The target was an LRAT domain-containing protein from Gammaproteobacteria, possibly a single domain of a longer chain.

Target sequence: MSFLIGPFLKSFIDNVIKDTVIPVKGSVVYCGLFGYAEHSGIYIGDNKIVHLDGSGIIEVVSPQQFIERLSGLNPAMSIYVSCNGSSATGTNTIAKRAKKMVGKSRKYHVILDNCHQFTSGCITGNFDNADNFLWMLKSTAGNKLSTNKWRVWERKYSS

Starting binder, a 65-residue minibinder: QARDRDDDRDDRDDREDRLRDRAMLLALLRYLRAKARDPRLSRRARREARRRIVRVRRILRAVDA

A model of the two together, with the target as the first chain:
Amino acid sequence: MSFLIGPFLKSFIDNVIKDTVIPVKGSVVYCGLFGYAEHSGIYIGDNKIVHLDGSGIIEVVSPQQFIERLSGLNPAMSIYVSCNGSSATGTNTIAKRAKKMVGKSRKYHVILDNCHQFTSGCITGNFDNADNFLWMLKSTAGNKLSTNKWRVWERKYSS
Amino acid sequence: QARDRDDDRDDRDDREDRLRDRAMLLALLRYLRAKARDPRLSRRARREARRRIVRVRRILRAVDA
Repeated sequence: MSFLIGPFLKSFIDNVIKDTVIPVKGSVVYCGLFGYAEHSGIYIGDNKIVHLDGSGIIEVVSPQQFIERLSGLNPAMSIYVSCNGSSATGTNTIAKRAKKMVGKSRKYHVILDNCHQFTSGCITGNFDNADNFLWMLKSTAGNKLSTNKWRVWERKYSS
Repeated sequence: QARDRDDDRDDRDDREDRLRDRAMLLALLRYLRAKARDPRLSRRARREARRRIVRVRRILRAVDA
């Protein structure tokens, strides 16, 4: 029977081209349930993501651990990667900035001091920002990282 | 002049998120203002509420930008 019906073209390209949209160092990644429970971080290479955890600790996690961050939900989740067209966006500067923050603590509040604020700080260098919602983070990635598309990370071929 | 429907659909999605987030922040602001004025709370608790009010207002300005 047919595969994904929505964007047939997207599914076809992902399968035929073997689109291994593997994030590059400094790519922005997020997972979530359609705008309700969302989590973001920075890919730093070697199948590792830096994020601000709900405990307030900035830590390195695998993609599976990143998804489990939302374990209070029942997600069949994809991880989305910042892209310009079919190519992942990201810079070594962003990845290095994220790595330097590992092990540090920040206050955590799901709205007031959260993962998106941290992720945006990695992009811009200003961790005292107000990009506390995913749509704000996406806007910052658009403006600062030339991101115009978010594509699914094909993890089972690149783990 | 402003008849780009594809742009409108994308804007409407972000617009709904923006409106929802604003409503949530305003409700939180109302709650925090009540806490900051509540004499039954400790001085530390009222001070924390005032700090969070400042943070909420800053996020609201970003939502409105």

The site combined a hydrophobic patch (the target's Ile111, Leu112, Phe133, Trp135 and Met136) with polar neighbours such as Asp113, Gln117, Asp128 and Asn132. The binder began with both helices against it. All structures and outcomes here were computed by a model, and none was measured. Each step applied its swaps to the template, the best design up to that point, and was compared with it.

## Step 1: positions 18, 21 and 63

Swapping the binder's arginine 18 to asparagine, aspartate 21 to glutamate and valine 63 to isoleucine reduced predicted binding. All three original residues had touched the target's Trp135, and Asp21 had hydrogen-bonded to it. The variant could not be placed reliably, so it was only an inference that resizing these side chains spoiled the fit around the indole ring.

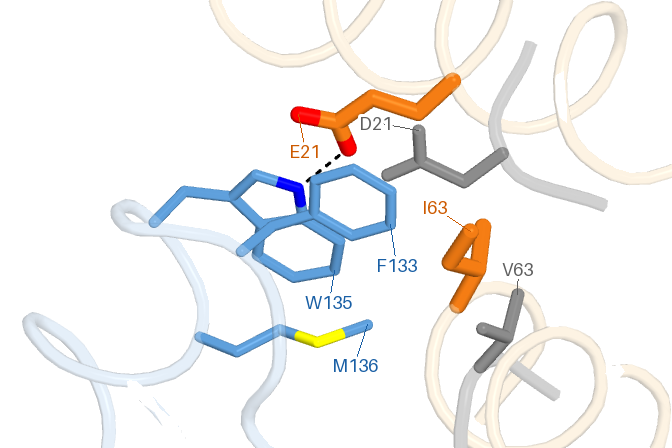
Valine 63 to isoleucine and aspartate 21 to glutamate by Phe133, Trp135 and Met136, with old side chains gray, new ones orange and target residues blue. Each close-up shows one of several predicted models, with close polar atoms joined by dashes; the text follows the consensus of the predictions, so the two can differ.

## Step 2: positions 51, 55 and 58

With arginine 51 to lysine, arginine 55 to glutamate and arginine 58 to lysine, the binder was less likely to bind, by the model. Arg55 had formed a salt bridge with the target's Asp113 and hydrogen bonds to Gln117, Asn132 and the backbone of Leu112 and Asn129. Glutamate cannot donate those bonds and would repel Asp113, a plausible cause, though no dependable pose emerged to check it.

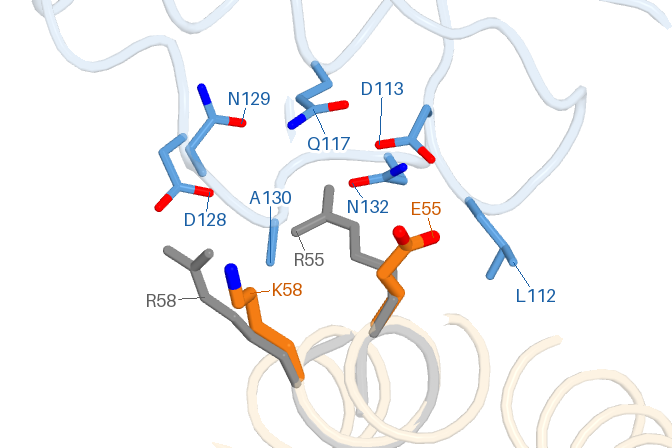
Arginine 55 to glutamate and arginine 58 to lysine, overlaid on the template's pose near Asp113, Gln117 and Asp128.

## Step 3: positions 21 and 56

Changing aspartate 21 to asparagine and valine 56 to alanine greatly improved predicted binding. Asn21 kept the packing on the target's Phe133 and the hydrogen bond to Trp135, while Ala56, like the valine, only grazed Leu112. The binder's Leu28 gained contact with Ile111. A neutral amide may be cheaper to bury against aromatic rings than a carboxylate, but neither swap was tested alone. This variant became the template.

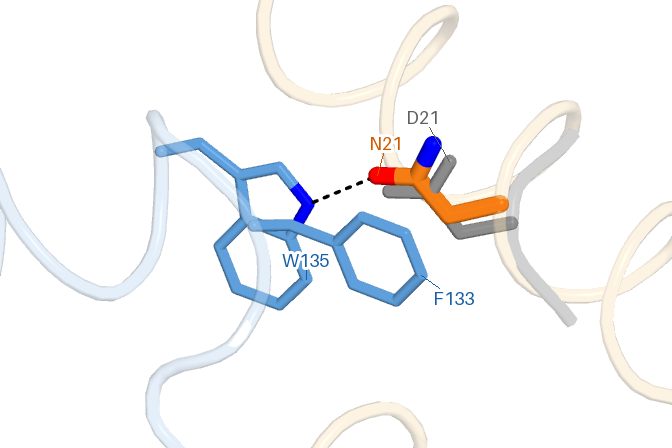
Aspartate 21 to asparagine beside the target's Phe133 and Trp135.

## Step 4: positions 8, 10 and 31

The swaps were aspartate 8 to glycine, aspartate 10 to threonine and tyrosine 31 to aspartate, and the modelled interface improved. None of these positions held a lasting target contact before or after. Instead, the binder's Asp7 gained a hydrogen bond to the target's Tyr30, packing on Tyr80 and a salt bridge with Lys138. A more flexible, less acidic N-terminal loop may have let it settle there. All three swaps were carried forward.

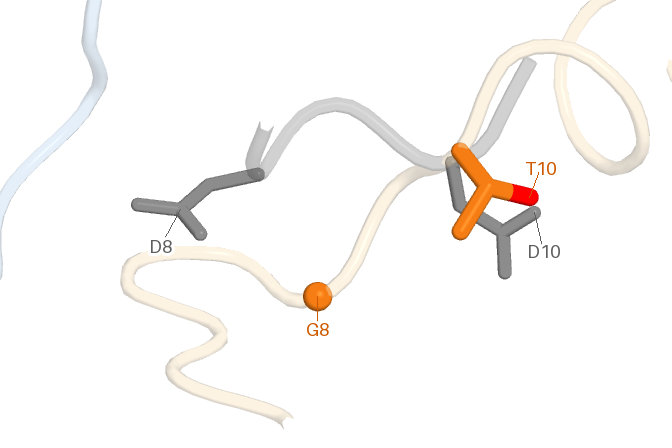
Aspartate 8 to glycine and aspartate 10 to threonine, with the old binder overlaid on the new pose and no target residue close enough to draw.

## Step 5: positions 25, 52 and 63

Leucine 25 to arginine, arginine 52 to asparagine and valine 63 to serine were together expected to hurt badly. The old side chains had covered the target's hydrophobic patch: Leu25 on Ile111 and Phe133, Arg52 on Leu112, and Val63 on Phe133, Trp135 and Met136. Charged or small polar replacements presumably covered it poorly, and the model found no convincing pose.

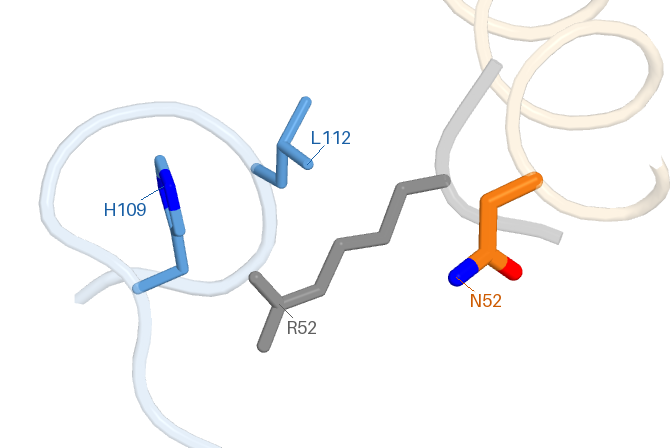
Arginine 52 to asparagine, overlaid on the template's pose near His109 and Leu112.

## Step 6: positions 7 and 59

Predicted binding was sharply reduced by aspartate 7 to methionine with isoleucine 59 to methionine. Met59 added the target's Ile111 and Phe133 to the isoleucine's contacts with Leu112 and Asn132. Met7, however, lost all of the aspartate's hold, including Tyr30, Lys138 and Trp150, and the binder's Arg55 lost its bond to Gln117. Extra hydrophobic contact apparently could not offset the polar losses.

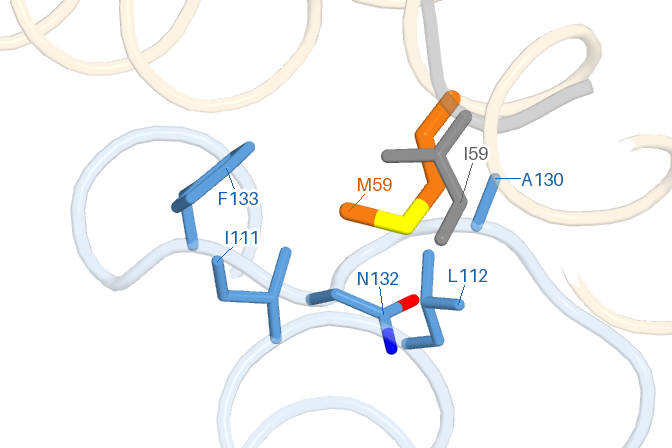
Isoleucine 59 to methionine among the target's Ile111, Leu112, Asn132 and Phe133.

## Step 7: positions 6, 9 and 18

The modelled interface deteriorated after aspartate 6 to tryptophan, arginine 9 to aspartate and arginine 18 to tyrosine. Trp6 traded salt bridges with the target's Lys149 and Arg151 for packing on its Asp19, and Tyr18 stayed on Trp135. Asp9 left Phe34 and paired with Lys138, while the binder's Asp7 lost Lys138, Tyr30 and Tyr80. The new carboxylate may have displaced a better-placed one.

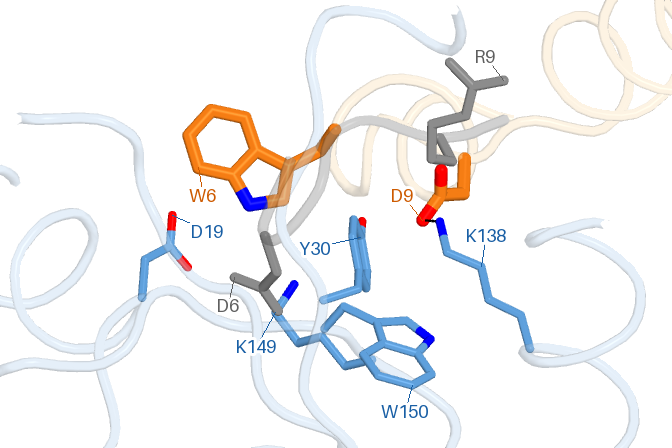
Aspartate 6 to tryptophan and arginine 9 to aspartate near the target's Asp19, Tyr30 and Lys138, with the old binder overlaid on the new pose.

## Step 8: positions 2, 6 and 58

Alanine 2 to aspartate, aspartate 6 to glycine and arginine 58 to phenylalanine were, as a set, expected to help. Position 2 stayed clear of the target. Gly6 gave up the salt bridges to the target's Lys149 and Arg151, but the binder's Arg5 gained a backbone hydrogen bond with Trp150, perhaps through added flexibility. Phe58 exchanged a salt bridge with Asp128 for packing on Asn129 and Ala130. Those charge pairs therefore looked dispensable, and this design became the template.

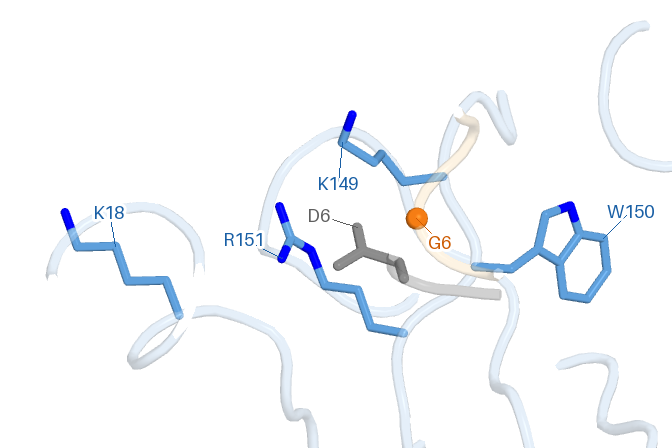
Aspartate 6 to glycine beside the target's Lys149, Trp150 and Arg151.

## Step 9: positions 5 and 9

Arginine 5 to asparagine plus arginine 9 to tyrosine left the binder less likely to bind, by the model. Asn5 preserved the backbone bond with the target's Trp150. Tyr9 still lay on Phe34 and added hydrogen bonds to Glu38 and the Gly35 backbone. These contacts did not explain the decline.

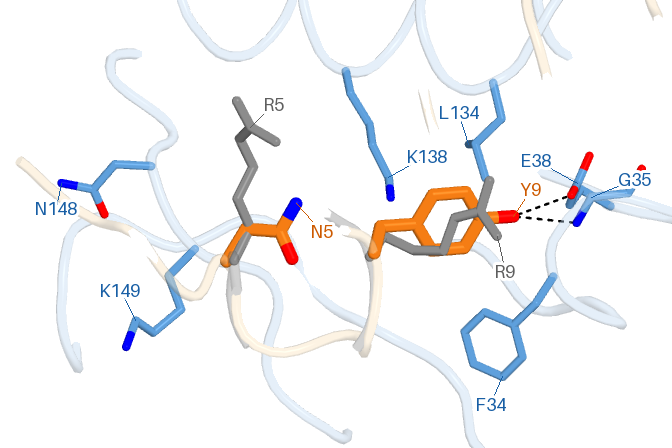
Arginine 9 to tyrosine and arginine 5 to asparagine near the target's Phe34, Gly35, Glu38 and Lys149.

## Step 10: positions 5, 9 and 52

Arginine 5 to asparagine and arginine 9 to tyrosine returned alongside arginine 52 to lysine, and predicted binding was again reduced. The loop swaps made the same contacts as in step 9. Lys52 packed on the target's Leu112 as arginine had, and the binder's Arg51 gained packing on Lys107 and a salt bridge with Asp113. Once more, added contacts did not bring a better prediction.

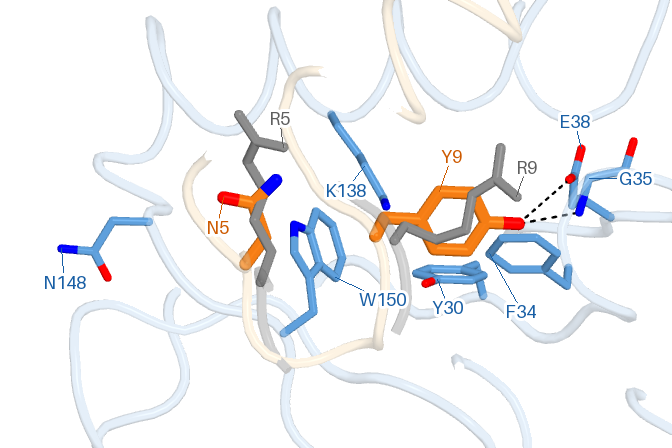
Arginine 9 to tyrosine and arginine 5 to asparagine near the target's Phe34, Glu38, Asn148 and Trp150.

## Step 11: positions 7, 18 and 25

Aspartate 7 to methionine, arginine 18 to alanine and leucine 25 to methionine caused a large drop in predicted binding. No trustworthy pose remained. Methionine could not reproduce Asp7's salt bridge with the target's Lys138, and alanine was probably too short to replace Arg18 against Trp135. Leu25 had rested on Phe133, and its share in the drop was unclear.

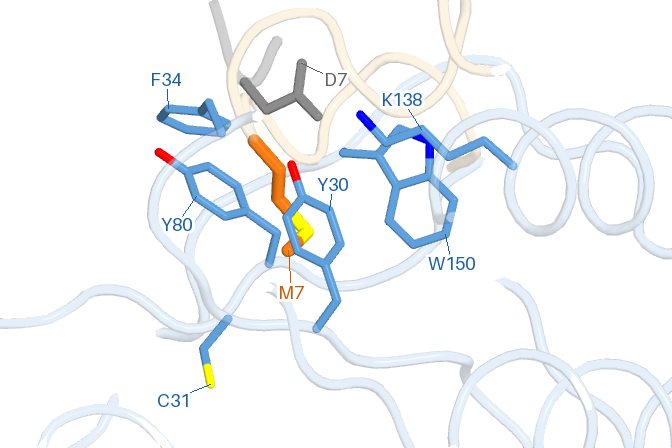
Aspartate 7 to methionine, overlaid on the template's pose near Tyr30, Tyr80, Lys138 and Trp150.

## Step 12: positions 7, 32 and 55

The binder became far less likely to bind, by the model, with aspartate 7 to glutamate, leucine 32 to glutamate and arginine 55 to valine. Its placement was uncertain. Valine could not sustain Arg55's polar network around the target's Asp113, so Glu7, which kept its charge, could not be judged separately. Leu32 had no stable target contact but may have supported the binder's fold.

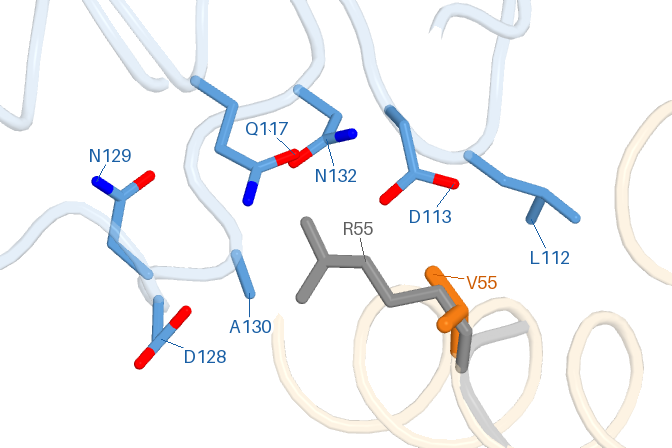
Arginine 55 to valine, overlaid on the template's pose near Leu112, Asp113, Gln117 and Asn132.

## Step 13: positions 17, 32 and 55

Aspartate 17 to phenylalanine, leucine 32 to glycine and arginine 55 to valine were expected to hurt severely. The model again failed to settle on a pose. Asp17 had only brushed the target's Trp135, making the loss of Arg55's bonds a likelier cause, although glycine could also have destabilised the first helix.

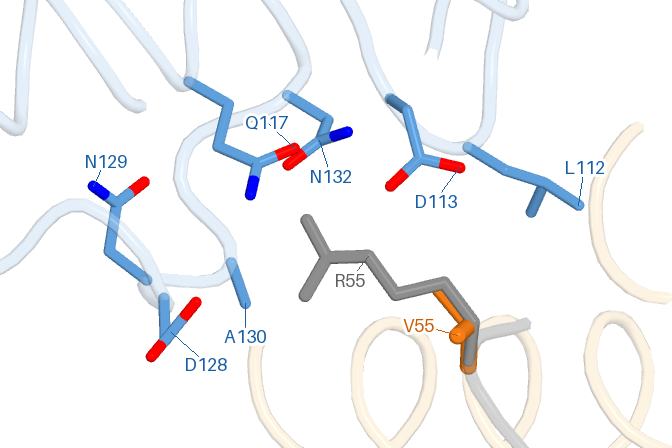
Arginine 55 to valine, overlaid on the template's pose near Asp113, Gln117, Asn129 and Asn132.

## Step 14: positions 7, 14 and 21

After aspartate 7 to isoleucine, aspartate 14 to glutamate and asparagine 21 to glutamine, the modelled interface deteriorated. Gln21 retained the contacts with the target's Phe133 and Trp135, and Glu14 lost only a marginal touch on Trp135. Ile7 no longer engaged the target, and the neighbouring Arg5 lost its backbone bond with Trp150, suggesting that the loop had come loose.

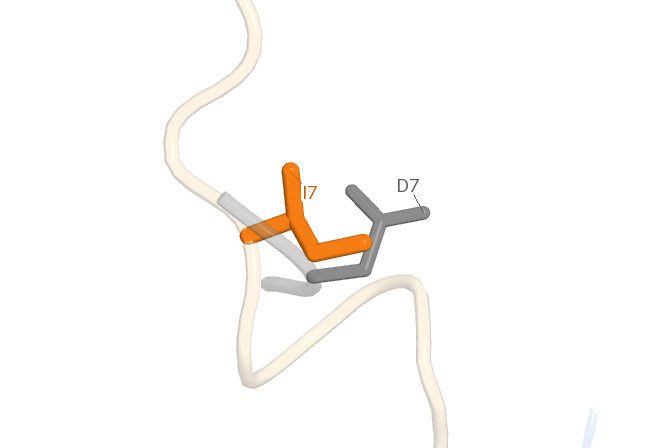
Aspartate 7 to isoleucine, with the old binder overlaid on the new pose and no target residue close enough to draw.

## Step 15: positions 21, 25 and 52

Asparagine 21 to methionine, leucine 25 to methionine and arginine 52 to lysine strongly reduced predicted binding. Packing survived: Met21 lay on the target's Phe133 and Trp135, Met25 on Phe133 and now Ile111, and Lys52 on Leu112. The hydrogen bond from position 21 to Trp135 disappeared, hinting that this position needed a polar group.

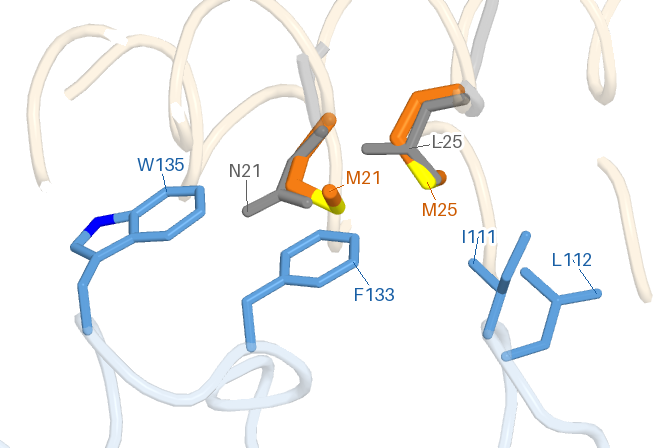
Asparagine 21 to methionine and leucine 25 to methionine against the target's Ile111, Phe133 and Trp135.

## Step 16: positions 9, 20 and 62

Combining arginine 9 to tyrosine, arginine 20 to threonine and alanine 62 to leucine made binding much less likely, by the model. Threonine was probably too short for Arg20's hydrogen bond to the target's Gly35 backbone, and leucine may have crowded Ala130 and Met136, which Ala62 had just reached. Lacking a credible pose, both ideas remained tentative. Tyr9, replacing an arginine on Phe34, had also accompanied the declines in steps 9 and 10.

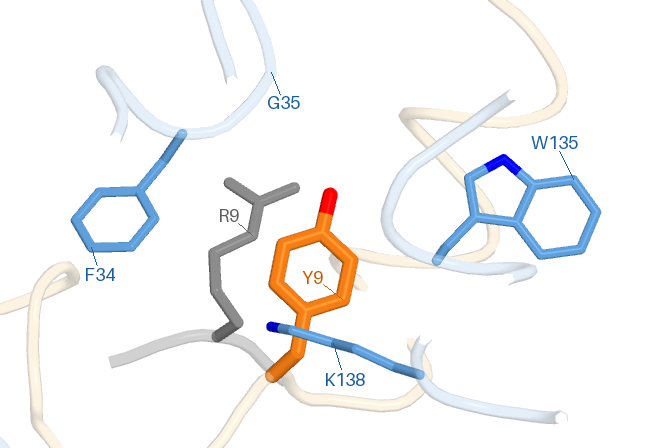
Arginine 9 to tyrosine, overlaid on the template's pose near Phe34, Gly35 and Lys138.

## Step 17: positions 20, 21 and 56

Arginine 20 to histidine, asparagine 21 to leucine and alanine 56 to leucine lowered predicted binding steeply. The complex could not be modelled with confidence. Leu21 had no side-chain group to hydrogen-bond with the target's Trp135, His20 may have fallen short of Gly35, and Leu56 added bulk beside Leu112. Any of these could have contributed.

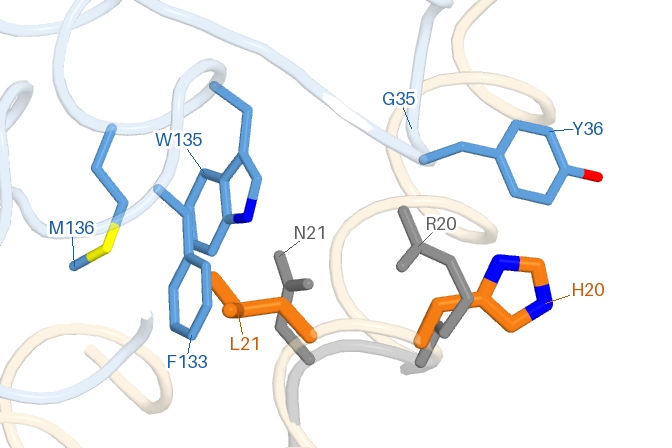
Asparagine 21 to leucine and arginine 20 to histidine, overlaid on the template's pose near Gly35, Phe133 and Trp135.

## The final design

The best design was the template from step 8, carrying the swaps of steps 3, 4 and 8. Its predicted binding was much improved over the start, and its interface was modelled confidently.

Final sequence: QDRDRGDGRTDRDDREDRLRNRAMLLALLRDLRAKARDPRLSRRARREARRRIVRARFILRAVDA

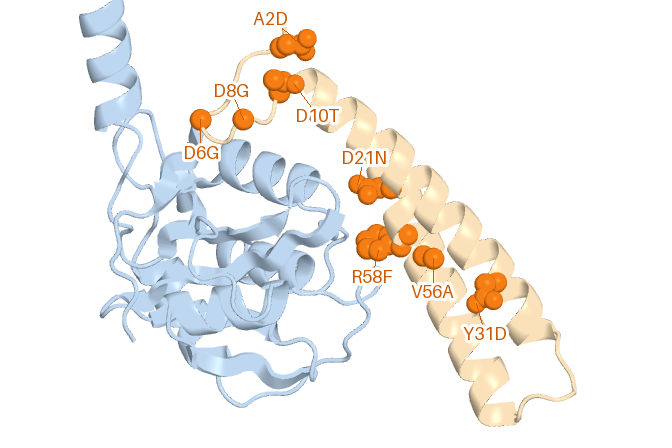
The final complex, with the target pale blue, the binder pale orange and side chains that differ from the start as orange spheres.

## What the target wanted

Because swaps always came in groups, preferences at single positions were inferences. The predictions favored nonpolar cover for the target's Ile111, Leu112, Phe133, Trp135 and Met136, supplied by the binder's Met24, Leu25, Leu28, Ile59 and Val63 and the long side chains of Arg18 and Arg52. Phe58 fitted against Asn129 and Ala130, and position 56 was small.

They also favored well-placed polar groups: Arg55 for the network around the target's Asp113, a short neutral amide at 21 for Trp135, and Asp7 for Tyr30 and Lys138, with flexible glycines on either side of it. The binder's Arg20 reached the target's Gly35 backbone, and Arg9 rested on Phe34.

The predictions argued against replacing Arg55 or Asp7, shortening Arg20, putting hydrophobic residues at 21 or tyrosine at 9, and facing the hydrophobic patch with polar residues at 25 and 63. Extra contacts alone did not reliably improve the modelled interface.